User: The target is a bacterial mannose-6-phosphate isomerase-like protein of the cupin superfamily: MRHQRLRFGRGFRVLFEHRRVQAAQMVLAPGASEGGEGNRHRGADQWLYVVSGNGVAIVAGRRQRLAPGSLLLVERGEEHEIRNTGRTPLRTVNFYAPPAYTGAGKERPAGRPR

The starting binder is an antibody Fv: VH: QVQLQESGPGLVKPSETLSLTCTVSGFLDEDDFYHWVRQAPGKGLEWLGVILNLKMAHYNTPFTSRLTISVDTSKNQFSLKLSSVTAADTAVYYCARTAPFFKVHWGQGTLVTVSS VL: EIVLTQSPDFQSVTPKEKVTITCRASQSVGKSLHWYQQKPDQSPKLLIKHASTLVSGIPSRFSGSGSGTDFTLTINSLEAEDAATYYCQQSLESPRTFGQGTKLEIK

Here is the predicted structure of the unmutated complex.
């Protein structure tokens, strides 16, 4: 069993990695955004859960409003951006399948197609 | 394709309120960020503030007591009011829009001179 | 507040030369750093977004690099039309901030 109580410090932080899944937190200040043009995980799906705050996700040209309890799947290869359009921090937990980042938070290269 | 145009008086007396309006072509998008930026003659760009979700303003620290940014969605406009102006507030004032994927649109800018 | 410091403040350059402008942030901005060009009596024009992404319609002689605190704008073969003032800008935190500007003139 592994356990970590999240304190939701600002920015992106890798939390756990086990087998084919990697957990990370992402916290965006009001008016901040993450991602954008060319931002995609060619080798990993991303599950994003909103713990608190509000915003909008733009995924493959489609917009989805985010609120506490929102669960979003960004499939591999989808270009995306998350924007905090609210007045409070947007606090999210993210799961990448397979792992997409190193422990230091750098994105891993996409694998070759098989 | 999105166009922004600043309008308002070009001359404002000291101690009065500078008031400008930005008209946006099409509609105001609640997911976009709408900014005011200024540039004093011969100087660099200074960010004044932004309105988020068409209702929540954030201001640069020196302006928190004097600056109000507001929106009129029925007219596709957002506005700036800067109170108690001095000669130091003489600048070209720009409105700007940042859409998702950092798509940026600027107005042409309007010179406001603070002079007695 | 994140302070952006550009270098140099001013540079006189010969056409077809390579020009390098730097921007240093007082704390990390990740890749949330953008480059603008501004000509006299004109609005700023976005050249590079997210440190290294060339904006559509901008000539390929412009490129950007860096992340964190140290960023570079490069003009690989300067043309006369590139005489302008260049600004870096961060969008990570409020307030948004700009560098003080770098003015390029053609000899």
């Amino acid at each position: 069993m592994r356990h970590q109580r999240l304190r939701f410090g600002r920015g992106f932080r890798v939390l756990f990695e086990h087998r084919r899944v990697q957990a990370a937190q992402m916290v965006l200040a009001p008016g901040a955004s993450e991602g954008g043009e060319g931002n995609r995980h060619r080798g990993a799906d991303q599950w994003l859960y909103v713990v608190s705050g509000n915003g909008v996700a733009i995924v493959a040209g489609r917009r989805q409003r985010l609120a506490p309890g929102s669960l979003l799947l960004v499939e591999r290869g989808e270009e995306h951006e998350i924007r905090n359009t609210g007045r409070t921090p947007l606090r999210t937990v993210n799961f990448y399948a397979p792992p997409a980042y190193t422990g230091a938070g750098k994105e891993r290269p996409a694998g070759r197609p098989r | 394709q999105v166009q922004l145009q600043e309008s308002g008086p070009g001359l404002v007396k000291p101690s009065e309120t500078l008031s400008l309006t930005c008209t946006v072509s099409g509609f105001l998008d609640e997911d976009d960020f709408y900014h005011w930026v200024r540039q004093a003659p011969g100087k660099g760009l200074e960010w004044l503030g932004v309105i988020l979700n068409l209702k929540m303003a954030h201001y640069n620290t020196p302006f928190t007591s004097r600056l109000t940014i507001s929106v009129d969605t029925s007219k596709n406009q957002f506005s700036l009011k800067l109170s108690s102006v001095t000669a130091a507030d003489t600048a070209v004032y720009y409105c700007a829009r940042t859409a998702p994927f950092f798509k940026v649109h600027w107005g042409q800018g309007t010179l406001v001179t603070v002079s007695s | 507040e994140i302070v952006l410091t550009q270098s140099p403040d001013f540079q006189s350059v010969t056409p077809k030369e390579k020009v390098t402008i730097t921007c240093r942030a007082s704390q990390s901005v990740g890749k949330s750093l953008h480059w603008y060009q501004q000509k006299p009596d004109q609005s700023p024009k976005l050249l590079i977004k997210h440190a290294s992404t060339l904006v559509s319609g901008i000539p390929s002689r412009f490129s950007g690099s860096g992340s964190g605190t140290d960023f570079t704008l490069t003009i690989n073969s300067l043309e006369a039309e590139d005489a302008a003032t260049y600004y870096c800008q961060q969008s990570l935190e409020s307030p948004r901030t700009f560098g003080q500007g770098t003015k390029l003139e053609i000899k």

Where do they meet?

Expert: The heavy chain covers target strands bearing Val56, Ile58, Arg63, Arg65 and Arg83, plus loops around Pro30, Glu37 and Arg87. The light chain reaches target Arg10, Gly31 and Glu37. Numbering runs sequentially along each chain, not by an antibody scheme. All structures and binding changes here are computed, not measured.

User: What does heavy p.Phe33Asp do?

Expert: Heavy Phe33, in CDR-H1, rests against target Gly31, Arg83 and Thr85. The substitution is disfavored by the calculation, and the variant has no reliable placement. A charge near target Arg83 probably cannot replace the ring's broad packing surface.

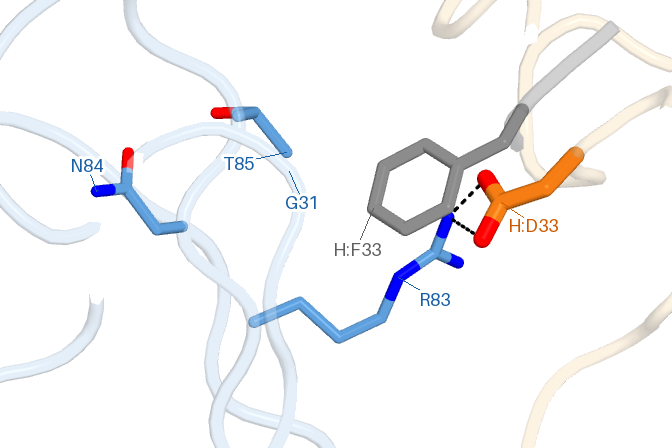
Heavy p.Phe33Asp, with the old side chain gray, the new one orange, and target Gly31, Arg83, Asn84 and Thr85 blue. Only one of the repeated predictions is pictured each time, with dashes for its possible hydrogen bonds; only those that persist from model to model count as bonds in the text.

User: And heavy p.Glu30Asp?

Expert: Heavy Glu30, also in CDR-H1, forms a salt bridge with target Arg65. This variant comes out behind in the prediction. Its geometry is uncertain, but since the charge is kept, the shorter reach may be responsible.

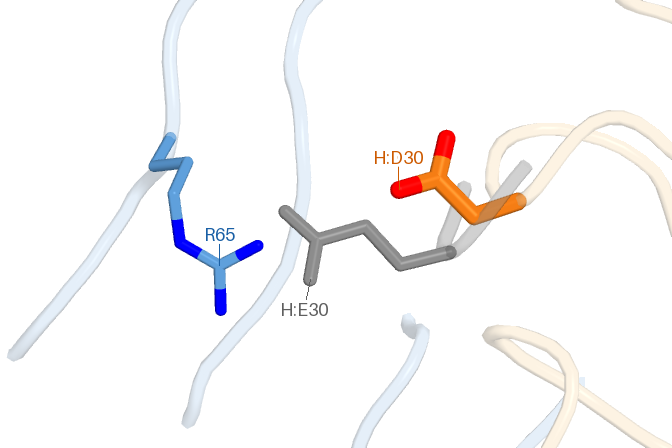
Heavy p.Glu30Asp beside target Arg65.

User: What about heavy p.Asn53Thr with heavy p.Thr98Tyr?

Expert: Heavy Asn53, in CDR-H2, grazes target Arg65 and Thr85, while heavy Thr98, in CDR-H3, makes a backbone hydrogen bond to target Arg83. The pair comes out about level, so the starting design remains the reference for comparison. Heavy Thr53 settles against target Thr85, and heavy Tyr98 keeps the backbone bond, which presumably depends little on the side chain.

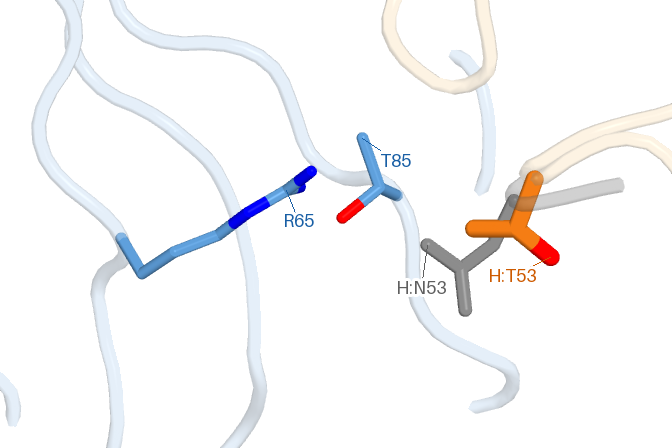
Heavy p.Asn53Thr with target Arg65 and Thr85.

User: How does heavy p.Leu52Asp fare?

Expert: Heavy Leu52, in CDR-H2, lies against target Pro30 and Gly31. The calculation disfavors aspartate and yields no dependable pose. A carboxylate would likely pay to shed water on a surface that suits a nonpolar group.

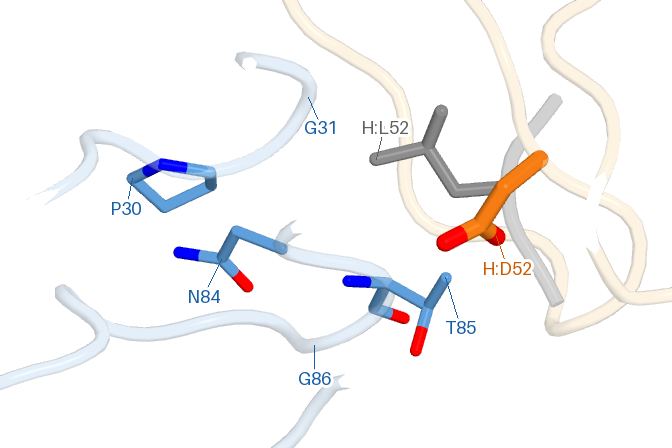
Heavy p.Leu52Asp near target Pro30, Gly31 and Thr85.

User: And heavy p.Met56Ile?

Expert: Heavy Met56, in CDR-H2, contacts the target loop at Gly86 and Arg87. The variant comes out far ahead in the prediction and becomes the reference. Isoleucine touches the same residues, so the contacts alone do not explain the gain. Its branched, less flexible side chain may fit at a smaller cost in lost motion.

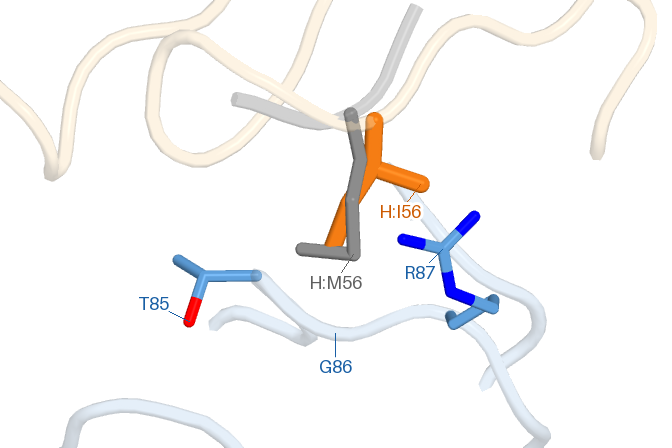
Heavy p.Met56Ile beside target Thr85, Gly86 and Arg87.

User: What happens with heavy p.Phe33Tyr plus heavy p.Phe101Glu?

Expert: Heavy Phe33 covers target Gly31, Arg83 and Thr85. Heavy Phe101, in CDR-H3, nestles among target Gly36, Glu37, Ile58, Glu79, His80 and Glu81, with a backbone hydrogen bond to the last. The pair is strongly disfavored by the calculation and cannot be placed with confidence. Glutamate may be repelled by its acidic neighbors, though either substitution could contribute.

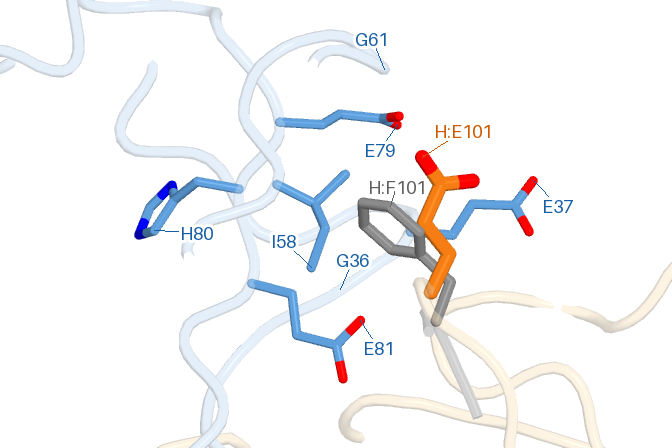
Heavy p.Phe101Glu among target Glu37, Ile58, Glu79 and Glu81.

User: What about heavy p.Asp31Glu?

Expert: Heavy Asp31, in CDR-H1, touches target Val56 and Arg63, forms salt bridges with Arg63 and Arg65, and makes a backbone hydrogen bond to Arg83. Glutamate falls far behind in the prediction. It keeps the Arg63 bridge and backbone bond but loses the packing and the Arg65 bridge. Heavy Asp29 also parts from target Arg63, and heavy Phe101 from target Glu79, while light Ser32 and His50 gain contacts with target Ser33 and Gly35, respectively. The extra length seems to unsettle a close fit.

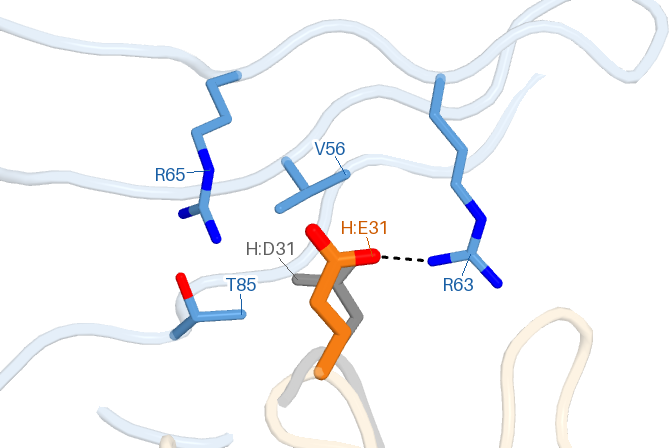
Heavy p.Asp31Glu with target Val56, Arg63 and Arg65.

User: And heavy p.Ile56Thr?

Expert: Heavy Ile56 sits against target Gly86 and Arg87. Threonine is disfavored by the calculation and only brushes Arg87. It is branched too, which suggests that nonpolar bulk matters here as well as shape.

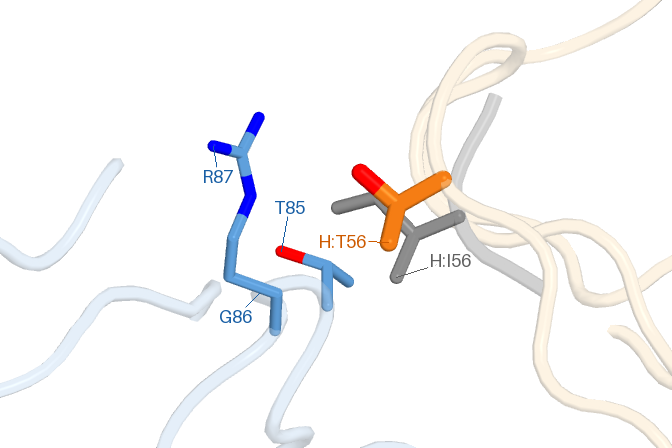
Heavy p.Ile56Thr near target Thr85, Gly86 and Arg87.

User: How about heavy p.Phe33Tyr with heavy p.Phe101Arg?

Expert: The first ring lies on target Gly31, Arg83 and Thr85, the second in the glutamate-rich patch around target Ile58. The prediction puts this variant far behind, without a trustworthy pose. A complementary charge is apparently not enough, though the arginine's effect cannot be separated from the tyrosine's.

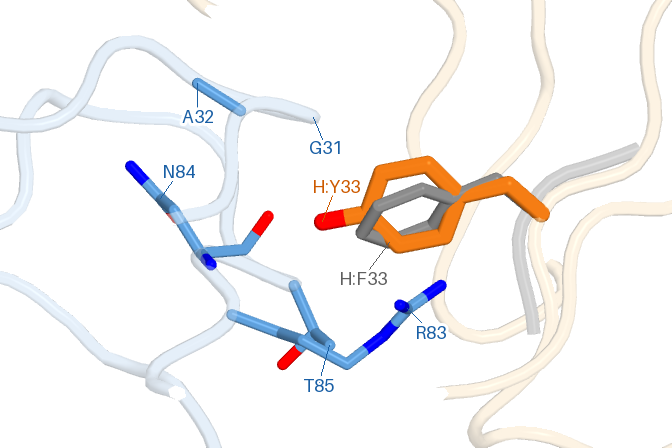
Heavy p.Phe33Tyr, laid onto the earlier design's pose, with target Gly31, Arg83 and Thr85.

User: What does heavy p.Ala99Gly do?

Expert: Heavy Ala99, in CDR-H3, makes a backbone hydrogen bond to target Arg83. The calculation finds little difference, and the reference stands. The bond survives, although heavy Pro100 loses its contact with target Arg83. The methyl group appears dispensable.

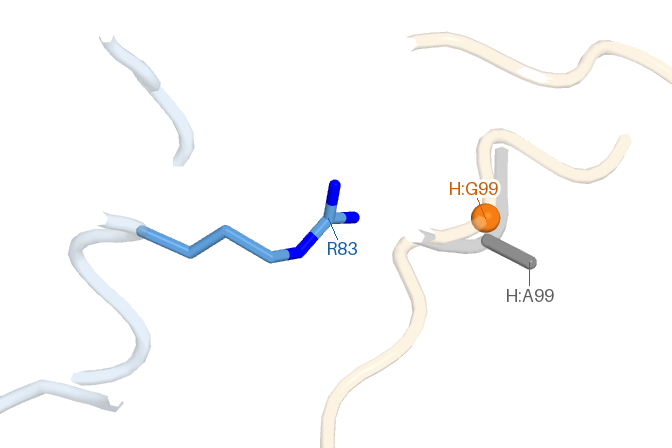
Heavy p.Ala99Gly beside target Arg83.

User: And light p.Leu92Glu?

Expert: Light Leu92, in CDR-L3, scarcely reaches target Ala32. Glutamate is favored by the calculation and joins heavy Ile56 in the reference. It lies against target Arg10 and forms a salt bridge with it, while light Ser28 gains a backbone hydrogen bond to the same arginine. The likely benefit is that an underused position now has a charged partner.

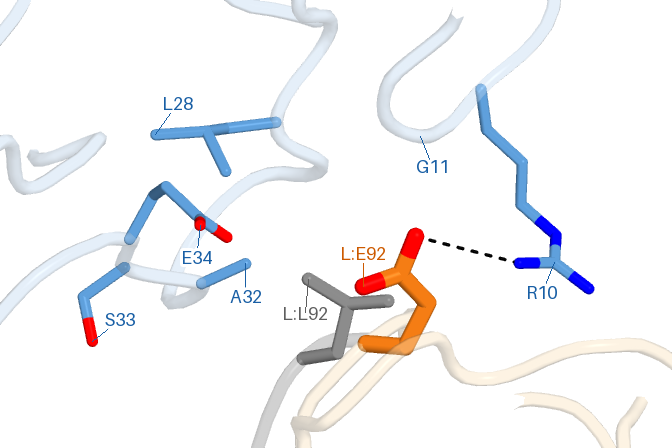
Light p.Leu92Glu with target Arg10, Gly11 and Ala32.

User: What about heavy p.Phe33Tyr with heavy p.Phe101Tyr?

Expert: Heavy Phe33 meets target Gly31, Arg83 and Thr85, and heavy Phe101 the patch around target Glu37, Ile58 and Glu81. The variant comes out behind in the prediction. Both rings keep their contacts, and heavy Tyr33 adds hydrogen bonds to the backbone of target Ala32 and Asn84, so the contacts do not explain the loss. Burying either hydroxyl may cost more than it returns.

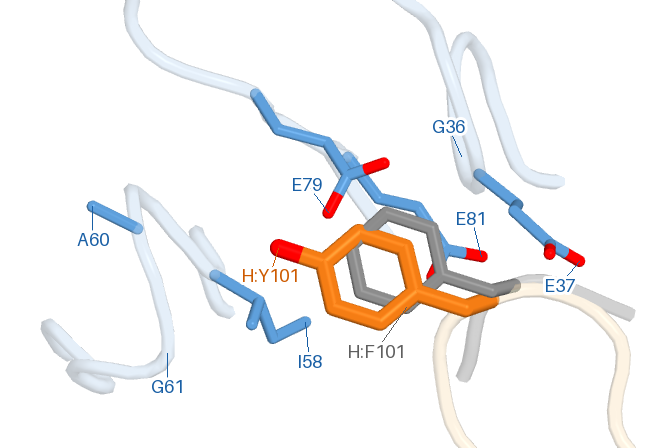
Heavy p.Phe101Tyr among target Glu37, Ile58, Glu79 and Glu81.

User: And heavy p.Phe33Thr?

Expert: The phenyl ring spans target Gly31, Arg83 and Thr85. The calculation strongly disfavors its replacement, and no convincing arrangement emerges. Threonine is probably too small to cover that surface.

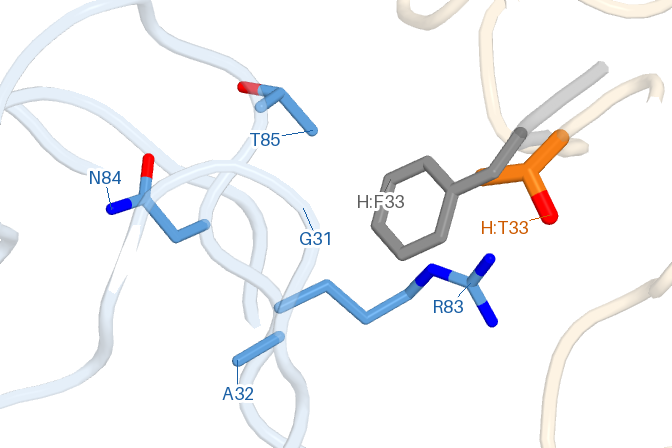
Heavy p.Phe33Thr near target Gly31, Arg83 and Thr85.

User: How does heavy p.Asp31Ser fare?

Expert: Heavy Asp31 pairs with target Arg63 and Arg65, touches Val56 and bonds through its backbone to Arg83. Serine comes out roughly even in the prediction and is not carried forward. It keeps the Val56 contact and backbone bond, trading the salt bridges for a hydrogen bond to target Arg63. Taken with the glutamate variant, this suggests that compactness matters more here than charge.

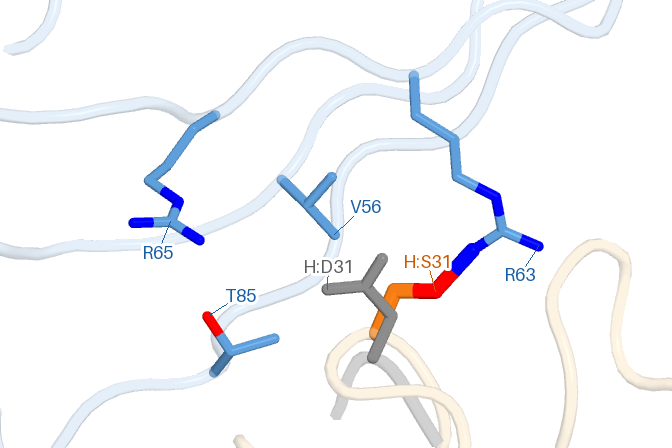
Heavy p.Asp31Ser with target Val56, Arg63 and Arg65.

User: What about heavy p.Pro100Glu?

Expert: Heavy Pro100, in CDR-H3, leans on target Ile58 and Arg83. The substitution is disfavored by the calculation. Glutamate exchanges that packing for a salt bridge with target Arg63. Heavy Asp32 also gains a bridge to target Arg83, and light His50 a hydrogen bond to the backbone of target Gly35. These polar links apparently cannot make up for proline's fit and rigidity.

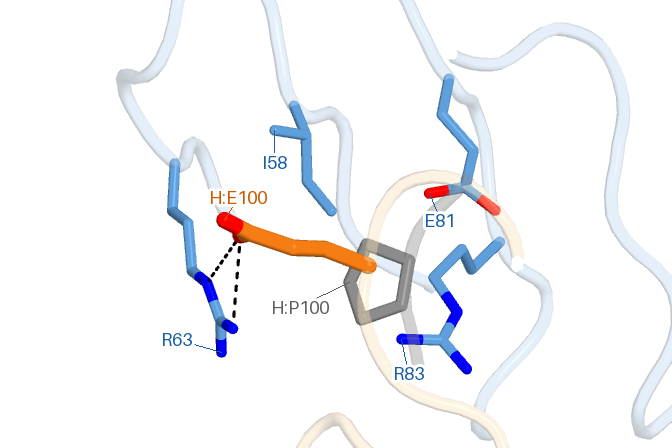
Heavy p.Pro100Glu beside target Ile58, Arg63 and Arg83.

User: And heavy p.Leu52Gln?

Expert: In the reference, heavy Leu52 touches target Pro30, Gly31 and Thr85. Glutamine lands far behind in the prediction. It hydrogen-bonds to the backbone of target Gly31 and Gly86, and light Arg96 now presses on that Gly31, but leucine's packing is gone. As with aspartate, a polar group seems a poor substitute for nonpolar contact.

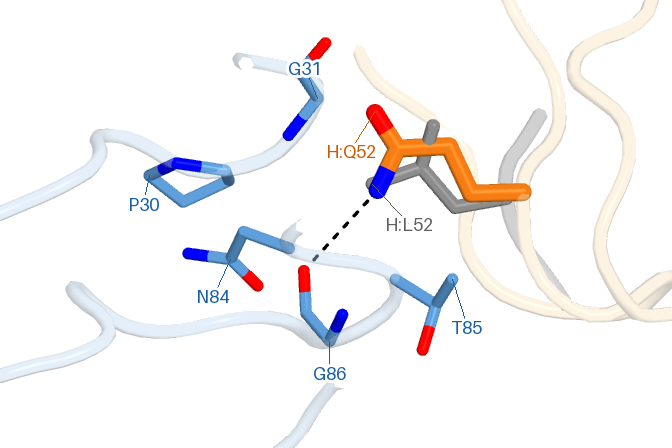
Heavy p.Leu52Gln near target Pro30, Gly31, Thr85 and Gly86.

User: What happens with heavy p.His58Phe plus heavy p.Phe101Asn?

Expert: Heavy His58, in CDR-H2, touches target Pro30, while heavy Phe101 contacts target Gly36, Glu37, Ile58 and Glu79 through Glu81. The pair comes out ahead in the prediction and becomes the reference. Heavy Phe58 reaches both target Pro30 and Arg87. Heavy Asn101 packs only against target Gly36 and Glu37, keeps the backbone bond to Glu81 and adds a hydrogen bond to the Glu37 backbone. The wider ring contact or the new bond could be responsible, since neither substitution appears alone.

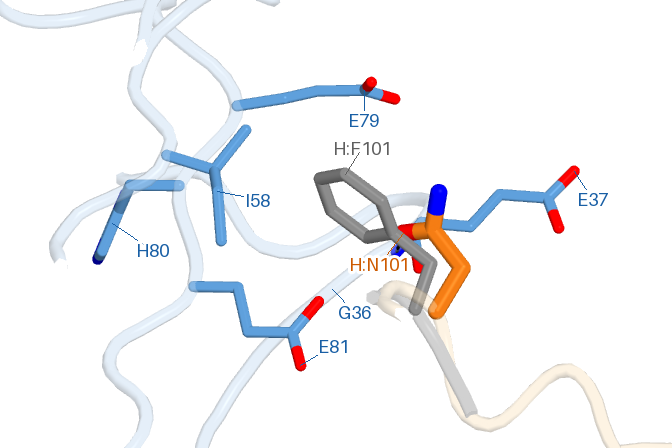
Heavy p.Phe101Asn among target Gly36, Glu37, Ile58 and Glu81.

User: And heavy p.Phe33Asp on this reference?

Expert: Heavy Phe33 now contacts target Gly31, Arg83, Asn84 and Thr85. Aspartate is strongly disfavored by the calculation, with the pose left unresolved. The substitutions elsewhere do not appear to relieve the need for the ring.

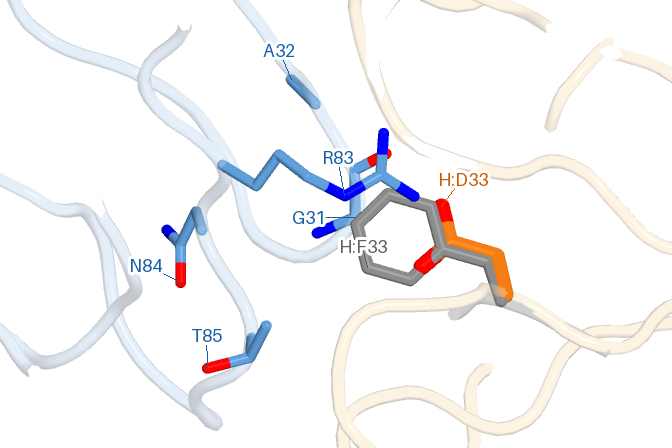
Heavy p.Phe33Asp, laid onto the earlier design's pose, with target Gly31, Arg83, Asn84 and Thr85.

User: Which design is best overall?

Expert: It carries heavy p.Met56Ile, p.His58Phe and p.Phe101Asn with light p.Leu92Glu, and comes out far ahead of the start, with a confidently predicted interface. Its sequence is: VH: QVQLQESGPGLVKPSETLSLTCTVSGFLDEDDFYHWVRQAPGKGLEWLGVILNLKIAFYNTPFTSRLTISVDTSKNQFSLKLSSVTAADTAVYYCARTAPNFKVHWGQGTLVTVSS VL: EIVLTQSPDFQSVTPKEKVTITCRASQSVGKSLHWYQQKPDQSPKLLIKHASTLVSGIPSRFSGSGSGTDFTLTINSLEAEDAATYYCQQSEESPRTFGQGTKLEIK

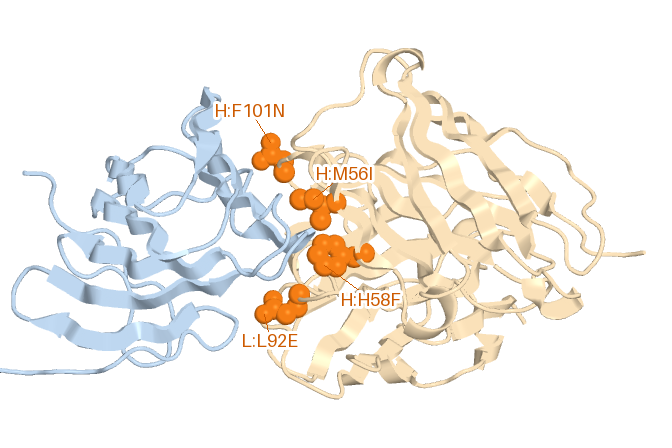
The whole final complex, with the target pale blue, the binder pale orange, and side chains that differ from the start as orange spheres.

User: What does this target want from a binder?

Expert: The predictions favor nonpolar cover over target Pro30, Gly31 and the stretch from Arg83 to Arg87. That means phenylalanine at heavy 33, leucine at heavy 52 and isoleucine at heavy 56, with proline at heavy 100 against target Ile58 and Arg83. Heavy Phe58 and Asn101 are favored as a pair. Heavy 98 and 99 hold target Arg83 through the backbone and tolerate the substitutions tried.

Around that core, the predictions favor acidic side chains facing target arginines: light Glu92 and Glu93 at Arg10, and heavy Asp29 and Asp31 at Arg63, with Asp31 also reaching Arg65. Heavy 31 does best short, and serine serves about as well. Heavy 30 prefers glutamate to aspartate, although its salt bridge is absent from the final model.

They disfavor small polar residues at heavy 33, polar ones at heavy 52 or 56, glutamate at heavy 31 or 100, and heavy Tyr33 paired with glutamate, arginine or tyrosine at heavy 101. Extra hydrogen bonds or salt bridges do not by themselves improve predicted binding, particularly when they displace the packing at heavy 52 or 100.